# Reading an Antibody Interface on a Leptospira Nucleotidyltransferase Domain

The binder covers a surface of mixed character. Helices offer a greasy patch of phenylalanine and leucine beside a run of lysines and glutamates, and next to them lie the edge of a strand and a short loop. The target is a nucleotidyltransferase domain-containing protein from Leptospira, and the sequence used may be one domain of it. The binder is an antibody Fv, a paired heavy-chain and light-chain variable domain.

Target sequence: MSVAVKNISEFQIFLKNSKLLSKYNLDRLGVFGSFARKDSNFHDIDILVENDIDFQSALSLKEELEKKLNLKVDLVLKKYANPIILHRANKEMIYVKE

Starting binder, heavy chain then light chain: VH: QVQLQESGPGLVKPSETLSLTCTVSGGSVNSIRSYLGWIRQPPGKGLEWIGSIDHKGKTNYNPSLKSRVTISVDTSKNQFSLKMNSMTAADTAVYYCARLDFIYDDYTGTILGSDEYYWGQGTLVTVSS VL: QSALTQPPSVSGAPGQRVAISCTGSSAFDIDDNVIHWYQQLPRTAPKLLIYGDTKRPSGVPDRFSGSQSGTSASLVITGLQPEDEADYFCQSLDVRRKVDVFGTGTKVTVL

Structure prediction before any mutation:
């Protein structure tokens, strides 16, 4: 069962309705890349997870998001990310809650 | 390639403690990308997850077994272990150790997926009643 | 009382299609969880067959497929072959409790 999500506002509504953040015990998600830049030709959604979650939970979150959004999800774990990548992502990062 | 081998007694008396060890070769038991577990299968029946341990040593146990199960890691021997107290005839089963490795890009920090589960060959533990 | 229930057995002739359902208990919502499928050939350890509801690992033939609809997930085998005679299990992670749950298992018989 999937939901069409085209922008940050729709993604925010999706998170509120799905309760994914509480399910995975996350404070918020960072969104960056072409989706965050409002590029109409985006191919995936780039997401930053700040909380130190285990890899099992991270993979489960990635797969659940891909299932529910019908989009490829690139899930970046802040704890393991190269500082250069984080610096670039931070320039366009938009944080979403709930 | 990672390989797993269970070792331990094939016969346990009722009320005694089962102790099984899984030896890991071809990879480190405490790899950050590893998720280690124990699963059992009573003869002719389905799979039952017993518990798991991650690279930080955090354990999670099947609630129905939690009071009598301990999973631990011995990094010096590249092994992880299962102890199960108070064995009964209902605990007769093939016991498997298992390992799931996650695939991630260590430059970007992106979780890409998982490898196939690595399973041991299984060891039959019979509880004589 | 497993959180994931499967039919105990299904059968089919070679070349036929068989489907195996995996249904969540009232406390386990299939729609909110990701389902994986394992094949266990006789006298062997289980092997991952489908992950993330629908995805096949490298080396798994495309005659195996997974889907999810409403309250159940399904594993479908088309072009059934004698080597497909095995036990099949669905599995999911309860993320909040960090507990793996296996389905009750289905024996596939090839007639």
């Amino acid at each position: 069962m999937s939901v069409a999500v085209k922008n940050i506002s729709e993604f925010q509504i999706f998170l509120k309705n799905s309760k994914l953040l509480s399910k995975y015990n996350l404070d918020r998600l960072g969104v960056f890349g072409s989706f965050a830049r409002k590029d109409s030709n985006f191919h995936d959604i780039d997401i930053l997870v700040e909380n130190d979650i285990d890899f099992q939970s991270a993979l489960s979150l990635k797969e659940e998001l891909e299932k529910k959004l019908n989009l490829k999800v690139d899930l970046v774990l802040k704890k393991y990310a190269n500082p250069i990548i984080l610096h670039r992502a931070n320039k366009e990062m938009i944080y979403v809650k709930e | 390639q990672v390989q797993l081998q269970e070792s331990g007694p094939g016969l346990v008396k009722p009320s005694e403690t089962l102790s099984l060890t899984c030896t890991v070769s071809g990879g480190s038991v405490n790899s950050i990308r590893s998720y280690l577990g124990w699963i059992r299968q009573p003869p002719g029946k389905g799979l039952e997850w017993i518990g798991s341990i991650d690279h930080k040593g955090k354990t999670n146990y099947n609630p129905s077994l939690k009071s009598r199960v301990t999973i631990s890691v011995d990094t010096s021997k590249n092994q992880f272990s299962l102890k199960m107290n108070s064995m009964t005839a209902a605990d007769t089963a093939v016991y498997y150790c298992a390992r799931l490795d996650f695939i991630y890009d260590d430059y970007t920090g992106t979780i890409l997926g998982s490898d196939e589960y690595y399973w041991g060959q299984g060891t039959l533990v019979t509880v004589s009643s | 009382q497993s959180a994931l229930t499967q039919p105990p057995s299904v059968s089919g002739a070679p070349g036929q299609r068989v489907a195996i359902s995996c249904t969540g208990s009232s406390a386990f919502d299939i729609d909110d969880n990701v389902i994986h499928w394992y094949q266990q050939l006789p006298r062997t350890a289980p092997k991952l067959l489908i992950y993330g509801d629908t995805k096949r690992p490298s080396g798994v033939p495309d005659r195996f497929s997974g889907s999810q609809s409403g309250t159940s997930a399904s594993l479908v085998i088309t072009g059934l072959q004698p080597e497909d005679e095995a036990d099949y299990f669905c599995q999911s992670l309860d993320v909040r409790r960090k507990v793996d749950v296996f389905g009750t298992g289905t024996k596939v018989t090839v007639l």

Residues are numbered sequentially along each chain as shown. Nothing here was measured in a laboratory: the structures and the outcomes alike are a model's predictions.

In the starting model, the heavy chain's long CDR-H3 loop covers most of the greasy patch. Heavy-chain Phe102, Tyr104 and Ile111 all lie against target Phe55, while Gly109 and Ile111 pair through their backbones with target Leu77 and Leu75. The light chain faces the charged helix, where its Asp53 pairs with target Lys67 and its Lys55 with target Glu66. Each candidate below carries one mutation and is compared with the baseline, the best design so far.

## 1. Heavy-chain phenylalanine 102 to tryptophan

Does a larger aromatic ring serve better at this CDR-H3 position?

Result: The candidate comes out behind in the prediction, so the baseline keeps Phe102. The phenylalanine touches target Phe55, Gln56 and Leu59. Tryptophan keeps Phe55 and Leu59 but loses Gln56, and a new contact between heavy-chain Ile111 and target Leu77 does not make up for it. A likely reason is size: the bulkier ring may fit this spot less well.

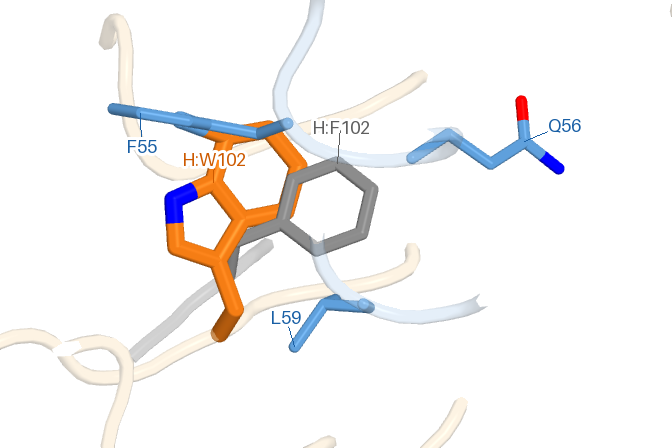
Heavy-chain phenylalanine 102 (gray) and its tryptophan replacement (orange), with target Phe55, Gln56 and Leu59 in blue. Each close-up shows one of several predicted models, with close polar atoms joined by dashes; a bond that most other predictions lack is treated as absent in the text.

## 2. Heavy-chain glycine 113 to leucine

Near the end of CDR-H3, glycine 113 only grazes target Leu59. What does a greasy side chain do there?

Result: Predicted affinity is about level with the baseline, which stays unchanged. Leu113 does settle against target Leu59, and heavy-chain Tyr104 gains a side-chain hydrogen bond to the backbone of target Leu77. Elsewhere, though, the backbone pairings of heavy-chain Tyr107 with target Asn82 and of Gly109 with target Leu77 disappear, as does the contact of Thr110 with target Asp74. The gains and losses plausibly offset each other.

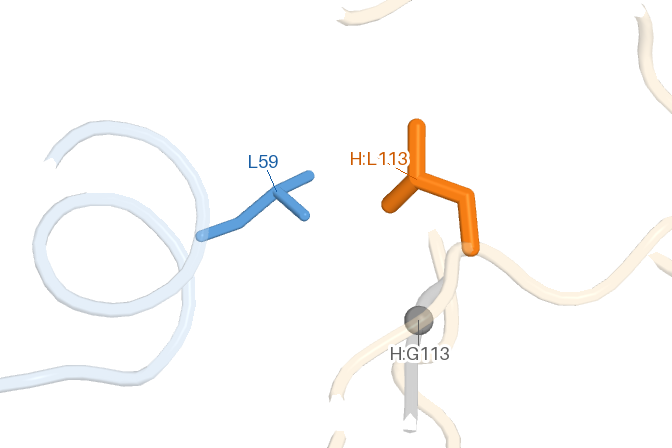
Heavy-chain glycine 113 to leucine, with the old binder laid onto the new pose and target Leu59 in blue.

## 3. Heavy-chain leucine 100 to lysine

Leucine 100 opens the CDR-H3 region without a lasting contact to the target. Is a long, charged side chain of more use?

Result: The candidate ranks better, and lysine 100 is carried forward into the baseline. Lys100 forms a hydrogen bond with target Gln56. In the same model, light-chain Asp100 gives up its own hydrogen bond to that glutamine, so one polar partner replaces another. The predicted gain may come from placing a polar group beside a polar target residue, where leucine had nothing to offer.

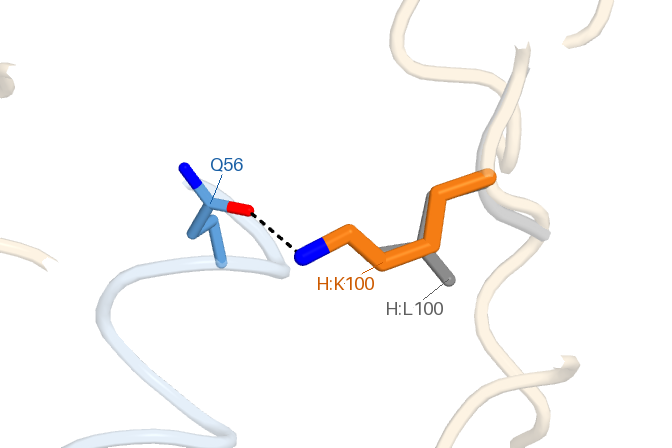
Heavy-chain leucine 100 (gray) and its lysine replacement (orange), with target Gln56 in blue.

## 4. Heavy-chain asparagine 60 to tyrosine

Asparagine 60 sits in CDR-H2 and makes no lasting contact with the target. Can a large aromatic side chain reach across?

Result: This one ranks level with the baseline, which keeps Asn60. The tyrosine comes only marginally close to target Asp54 and forms no hydrogen bond with it. With so little contact before or after, a neutral prediction is unsurprising: added size seems to count for little where it finds no real partner.

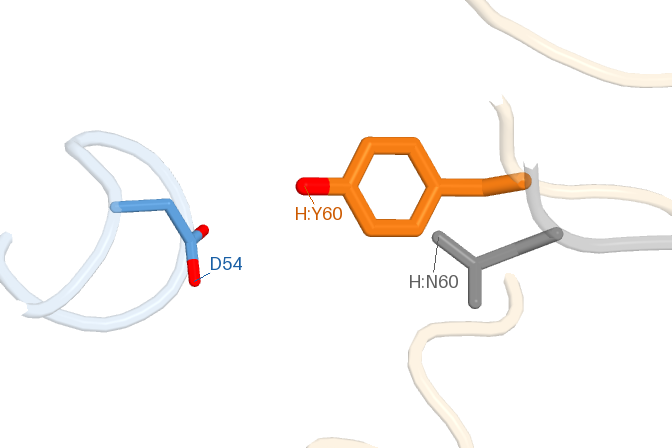
Heavy-chain asparagine 60 (gray) and its tyrosine replacement (orange), with target Asp54 in blue.

## 5. Heavy-chain glycine 109 to valine

Glycine 109 lies in the middle of CDR-H3, alongside the target's strand. Does it tolerate a branched, greasy side chain?

Result: The mutation brings a predicted loss, and glycine stays in the baseline. Gly109 pairs with target Leu77, backbone to backbone. Valine loses that pairing and rests on target Tyr80 and Ala81 instead, while heavy-chain Tyr107 loses both its backbone hydrogen bond and its side-chain contact with target Asn82. The probable cause is bulk: glycine has no side chain to accommodate, and valine does.

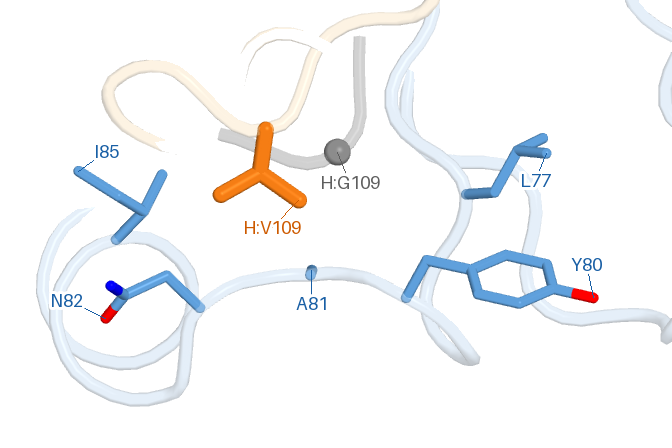
Heavy-chain glycine 109 to valine, with target Leu77, Tyr80, Ala81, Asn82 and Ile85 in blue.

## 6. Light-chain lysine 55 to aspartate

Lysine 55, in CDR-L2, faces an acidic residue on the target's helix. What follows from reversing its charge?

Result: Predicted affinity holds steady, and the baseline keeps Lys55. The lysine forms a salt bridge with target Glu66. Aspartate, carrying the same negative charge as that glutamate, cannot, and it makes no lasting contact of its own. Since losing the salt bridge leaves the ranking unmoved, this charge pair probably adds little to the predicted binding.

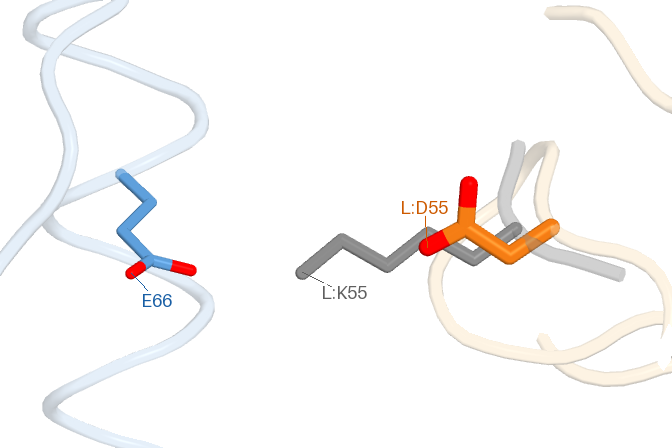
Light-chain lysine 55 (gray) and its aspartate replacement (orange), with target Glu66 in blue.

## 7. Heavy-chain lysine 56 to histidine

In CDR-H2, lysine 56 has both an acidic and a basic target residue nearby. Would a smaller, less strongly basic ring do as well?

Result: It does about as well in the prediction, with no gain to carry forward. Lys56 forms a salt bridge with target Asp52 but also sits near target Lys79, whose positive charge it would repel. Histidine gives up the salt bridge and lies only loosely near Lys79 and Tyr80. Heavy-chain Ile111 also loses its contact with target Lys62. One plausible reading is that the lysine's attraction and repulsion largely cancel, so little is lost with it.

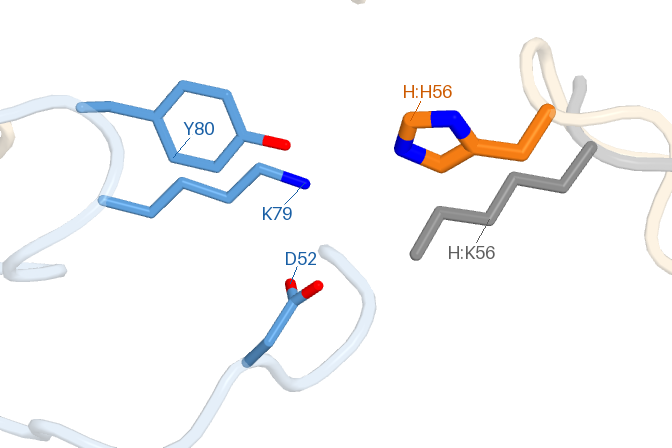
Heavy-chain lysine 56 (gray) and its histidine replacement (orange), with target Asp52, Lys79 and Tyr80 in blue.

## 8. Light-chain arginine 96 to lysine

Arginine 96 is a CDR-L3 residue lying against a target lysine. Does it matter which basic side chain sits here?

Result: Not noticeably; the candidate ranks on a par with the baseline, and Arg96 remains. The arginine rests on target Lys23, whereas the lysine hardly meets it. The salt bridge between light-chain Lys55 and target Glu66 is also absent from this model. Two positive charges facing each other are not a natural attraction, which may be why a weaker contact costs nothing visible.

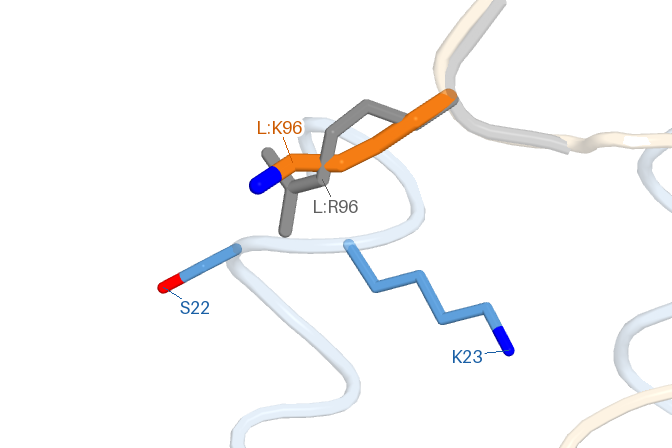
Light-chain arginine 96 (gray) and its lysine replacement (orange), with target Ser22 and Lys23 in blue.

## 9. Heavy-chain tyrosine 107 to leucine

Tyrosine 107 reaches the target's loop from CDR-H3. Can a smaller, non-aromatic side chain take over?

Result: Predicted affinity is lower, so Tyr107 is retained. The tyrosine lies against target Asn82 and Ile85, and its backbone pairs with that of Asn82. Leucine keeps only faint contact with both residues and loses the backbone pairing. Heavy-chain Ile111 also shifts its contact from target Leu75 to Leu77. Leucine is greasy enough for Ile85, so the shortfall more likely reflects its smaller size and missing ring.

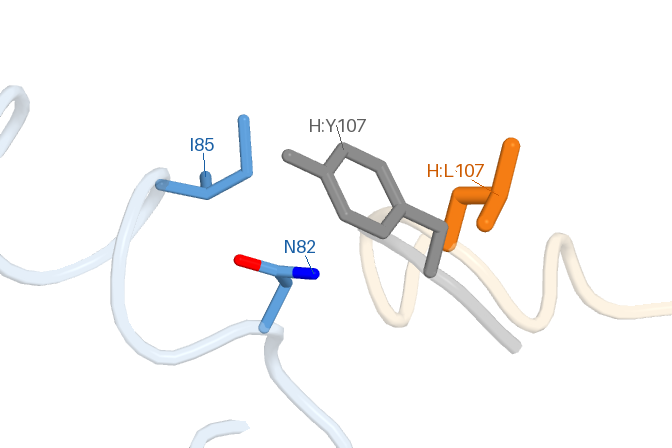
Heavy-chain tyrosine 107 (gray) and its leucine replacement (orange), with target Asn82 and Ile85 in blue.

## 10. Heavy-chain glycine 109 to aspartate

Valine has already been tried at position 109. Does a polar, charged side chain fare differently from a greasy one?

Result: It too ranks worse, and glycine stays. Aspartate touches target Ala81, Asn82 and Ile85, and its side chain hydrogen-bonds to the backbone of Asn82. Yet the backbone pairing with target Leu77 is gone, and heavy-chain Tyr107 loses its contacts with Asn82 and Ile85. As with valine, the newcomer appears to take up room at the expense of its neighbour, whatever new contacts it makes.

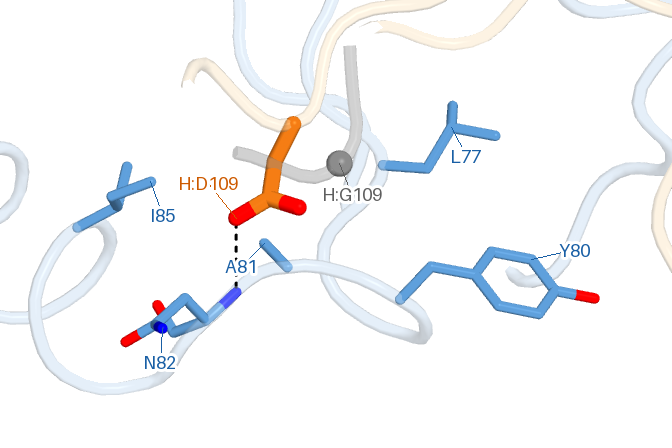
Heavy-chain glycine 109 to aspartate, with target Leu77, Tyr80, Ala81, Asn82 and Ile85 in blue.

## 11. Light-chain aspartate 31 to glutamate

Aspartate 31, in CDR-L1, lies near the start of the target chain. What does a slightly longer acid change?

Result: The prediction shows no meaningful difference, and Asp31 stays in the baseline. The aspartate's side chain hydrogen-bonds to the backbone of target Met1. Glutamate loses that bond but rests against Met1 instead. The charge is the same and the size only a little greater, so one modest contact seems to stand in for another.

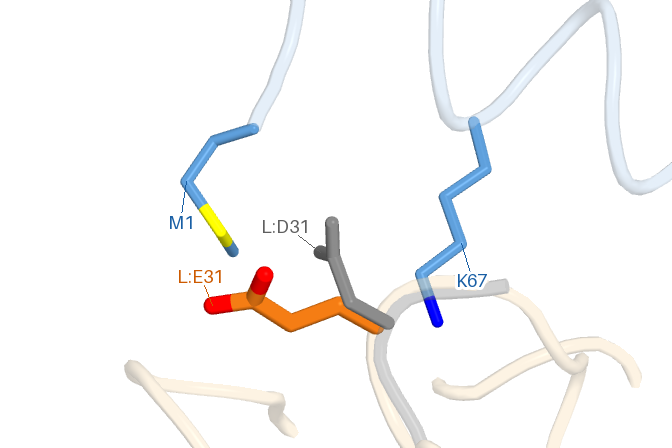
Light-chain aspartate 31 (gray) and its glutamate replacement (orange), with target Met1 and Lys67 in blue.

## 12. Heavy-chain threonine 110 to arginine

Threonine 110, in CDR-H3, touches an acidic residue on the target's strand. Does a long, positively charged side chain improve on it?

Result: The two designs rank about equally, so threonine is kept. Arg110 still touches target Asp74 and adds a salt bridge with target Asp46. Opposite charges suit each other, but this pair brings no visible predicted gain. The contacts alone do not explain why.

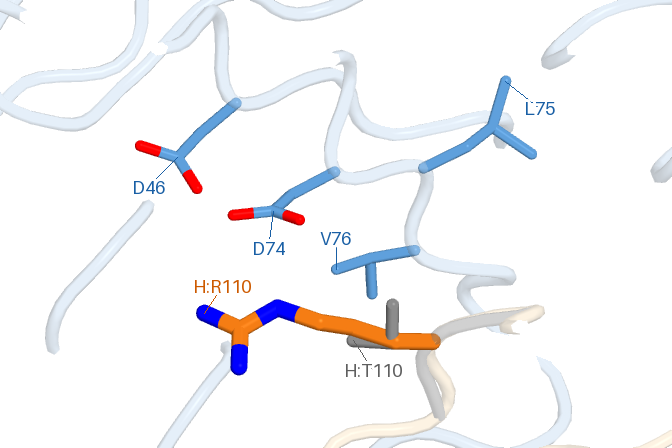
Heavy-chain threonine 110 (gray) and its arginine replacement (orange), with target Asp46, Asp74, Leu75 and Val76 in blue.

## 13. Light-chain aspartate 32 to glutamine

Aspartate 32, in CDR-L1, sits between a basic and an acidic target residue. Is its negative charge needed?

Result: Seemingly not, as predicted affinity is essentially unchanged; the baseline keeps Asp32. The aspartate forms a salt bridge with target Lys68 but lies close to target Glu64, which shares its charge. Glutamine replaces the salt bridge with a hydrogen bond to Lys68 and removes the repulsion. The residue's backbone bonds to target Lys23 in both models. Losing a favourable and an unfavourable charge together may leave the balance even.

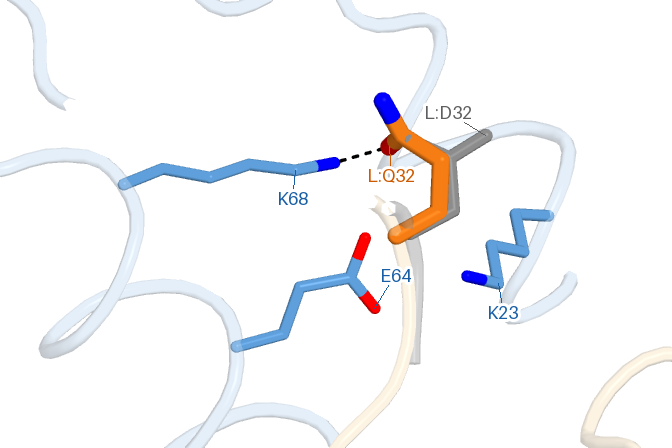
Light-chain aspartate 32 (gray) and its glutamine replacement (orange), with target Lys23, Glu64 and Lys68 in blue.

## 14. Heavy-chain tyrosine 104 to phenylalanine

Tyrosine 104 places its ring on the greasy patch from CDR-H3. Does its hydroxyl group earn its place?

Result: The candidate without it comes out ahead in the prediction, and phenylalanine 104 joins lysine 100 in the baseline. Tyrosine touches target Phe55 and Tyr80; phenylalanine keeps both and adds target Leu77. Heavy-chain Ile111 loses its contact with target Lys62. The ring that remains is less polar, which probably suits these largely greasy and aromatic neighbours better.

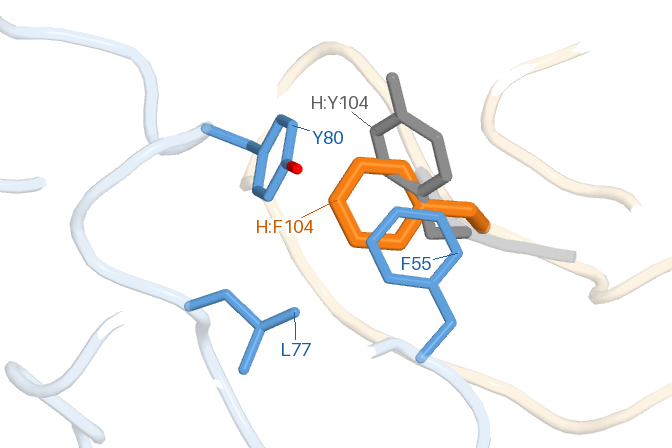
Heavy-chain tyrosine 104 (gray) and its phenylalanine replacement (orange), with target Phe55, Leu77 and Tyr80 in blue.

## 15. Light-chain arginine 96 to valine

Lysine has already stood in for arginine 96. Can the position do without a positive charge altogether?

Result: It apparently can, since the candidate ranks alongside the baseline, which still keeps Arg96. Valine, though shorter and uncharged, also rests on target Lys23. Heavy-chain Tyr35 loses its contact with target Gln56, with no visible penalty. Together with the lysine result, this suggests that neither charge nor length matters much here.

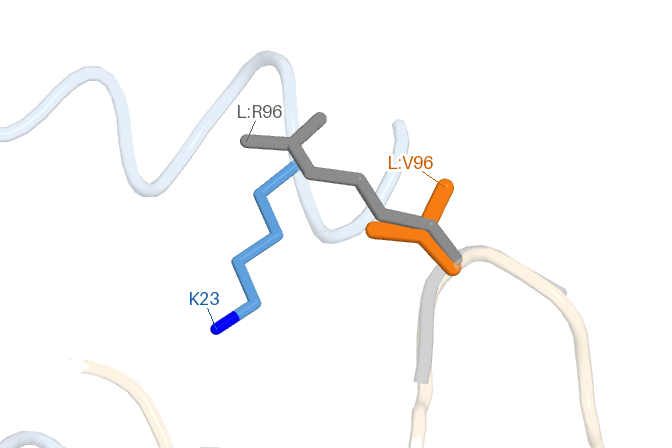
Light-chain arginine 96 (gray) and its valine replacement (orange), with target Lys23 in blue.

## 16. Heavy-chain glycine 109 to leucine

Valine and aspartate have both been tried in place of glycine 109. How does a longer greasy side chain compare?

Result: There is again a predicted loss, and glycine stays. Leucine touches target Asn82, but the backbone pairing with target Leu77 is lost. Heavy-chain Phe104 loses Leu77 and Tyr80, while new contacts appear from heavy-chain His55 to target Phe55 and from Thr110 to target Leu75. Bulk remains the simplest explanation, because all three replacements are larger than glycine and otherwise differ in chemistry.

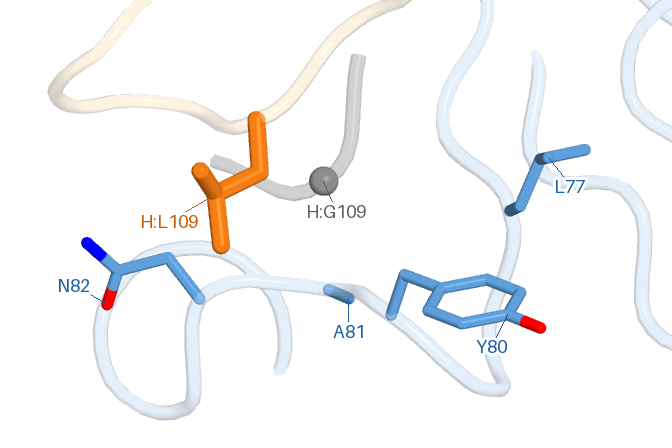
Heavy-chain glycine 109 to leucine, with target Leu77, Tyr80, Ala81 and Asn82 in blue.

## 17. Light-chain aspartate 32 to alanine

Glutamine at position 32 could still hydrogen-bond to the target. What if the side chain is cut back almost entirely?

Result: The ranking barely moves, and Asp32 remains in the baseline. Alanine has neither the salt bridge with target Lys68 nor the repulsion from target Glu64. What survives is the backbone hydrogen bond to target Lys23, as it does with glutamine. The side chain therefore seems dispensable in the prediction.

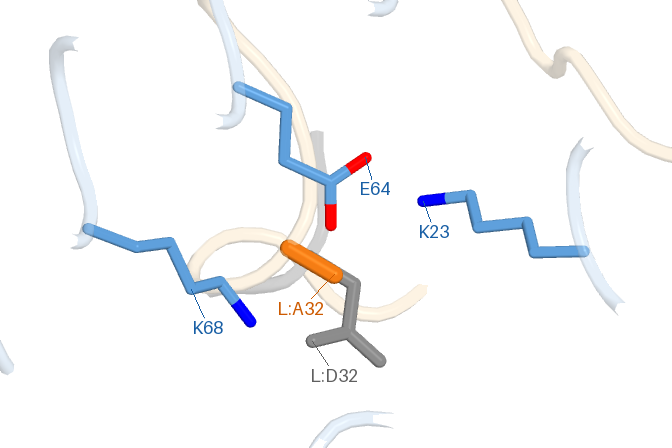
Light-chain aspartate 32 (gray) and its alanine replacement (orange), with target Lys23, Glu64 and Lys68 in blue.

## 18. Heavy-chain tyrosine 107 to tryptophan

Leucine has already been tried at position 107. Does a larger aromatic ring behave differently?

Result: It holds level with the baseline, neither a predicted gain nor a loss, so Tyr107 stays. Tryptophan keeps the backbone pairing with target Asn82 and the contact with target Ile85, though its side chain no longer rests on Asn82. New contacts link heavy-chain Ile32 to target Tyr80 and light-chain Val95 to target Lys23. Set beside the leucine result, this hints that a broad aromatic side chain is what the position favours.

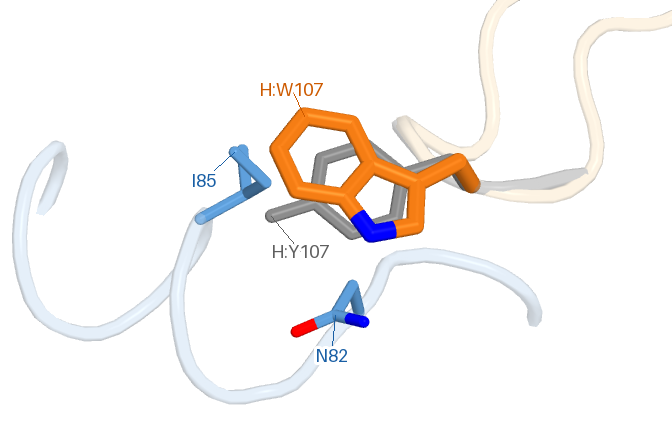
Heavy-chain tyrosine 107 (gray) and its tryptophan replacement (orange), with target Asn82 and Ile85 in blue.

## The best design

The best design carries two mutations, heavy-chain leucine 100 to lysine and tyrosine 104 to phenylalanine. It ranks far better than the starting binder, and its predicted interface is confident, though whether it binds in reality is unknown.

Final binder, heavy chain then light chain: VH: QVQLQESGPGLVKPSETLSLTCTVSGGSVNSIRSYLGWIRQPPGKGLEWIGSIDHKGKTNYNPSLKSRVTISVDTSKNQFSLKMNSMTAADTAVYYCARKDFIFDDYTGTILGSDEYYWGQGTLVTVSS VL: QSALTQPPSVSGAPGQRVAISCTGSSAFDIDDNVIHWYQQLPRTAPKLLIYGDTKRPSGVPDRFSGSQSGTSASLVITGLQPEDEADYFCQSLDVRRKVDVFGTGTKVTVL

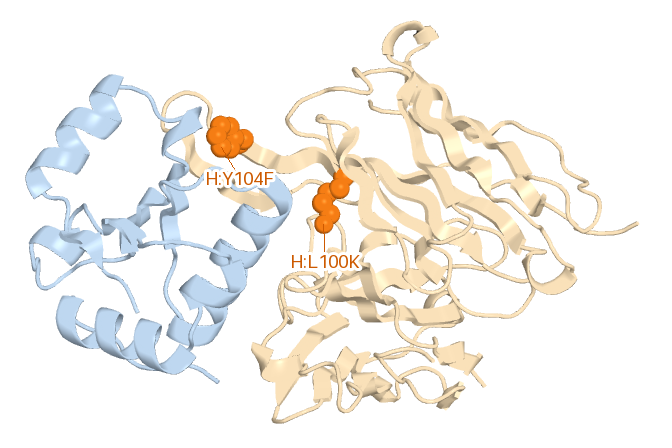
The whole final complex, with the target in pale blue, the binder in pale orange and the side chains that differ from the start as orange spheres.

## What this target wants from a binder

The predictions favour a heavy-chain CDR-H3 that matches the target's greasy patch closely. At position 104 they prefer phenylalanine to tyrosine, against target Phe55, Leu77 and Tyr80. At 102 they prefer phenylalanine to the larger tryptophan. Ile111 reaches the same patch and pairs with the backbone of target Leu75, but it is never mutated, so its importance is only inferred.

Position 109 favours glycine: valine, aspartate and leucine all rank worse. Each loses the backbone pairing with target Leu77, but so does the leucine 113 candidate, which holds level. The lost pairing alone may therefore not explain the penalty, and added bulk is best avoided here. Position 107 favours a broad aromatic residue, with tyrosine and tryptophan level and leucine behind. At position 100, lysine beside target Gln56 ranks above leucine.

The charged rim is more forgiving. Single changes at light-chain positions 32, 55 and 96 and at heavy-chain position 56 leave the ranking about the same, even when a salt bridge disappears. Nor does a new salt bridge from arginine 110 improve it. These positions are tested one at a time, so the predictions do not show that all could change together. They do suggest attending first to the fit of CDR-H3, and not counting on an extra charge pair to bring a gain.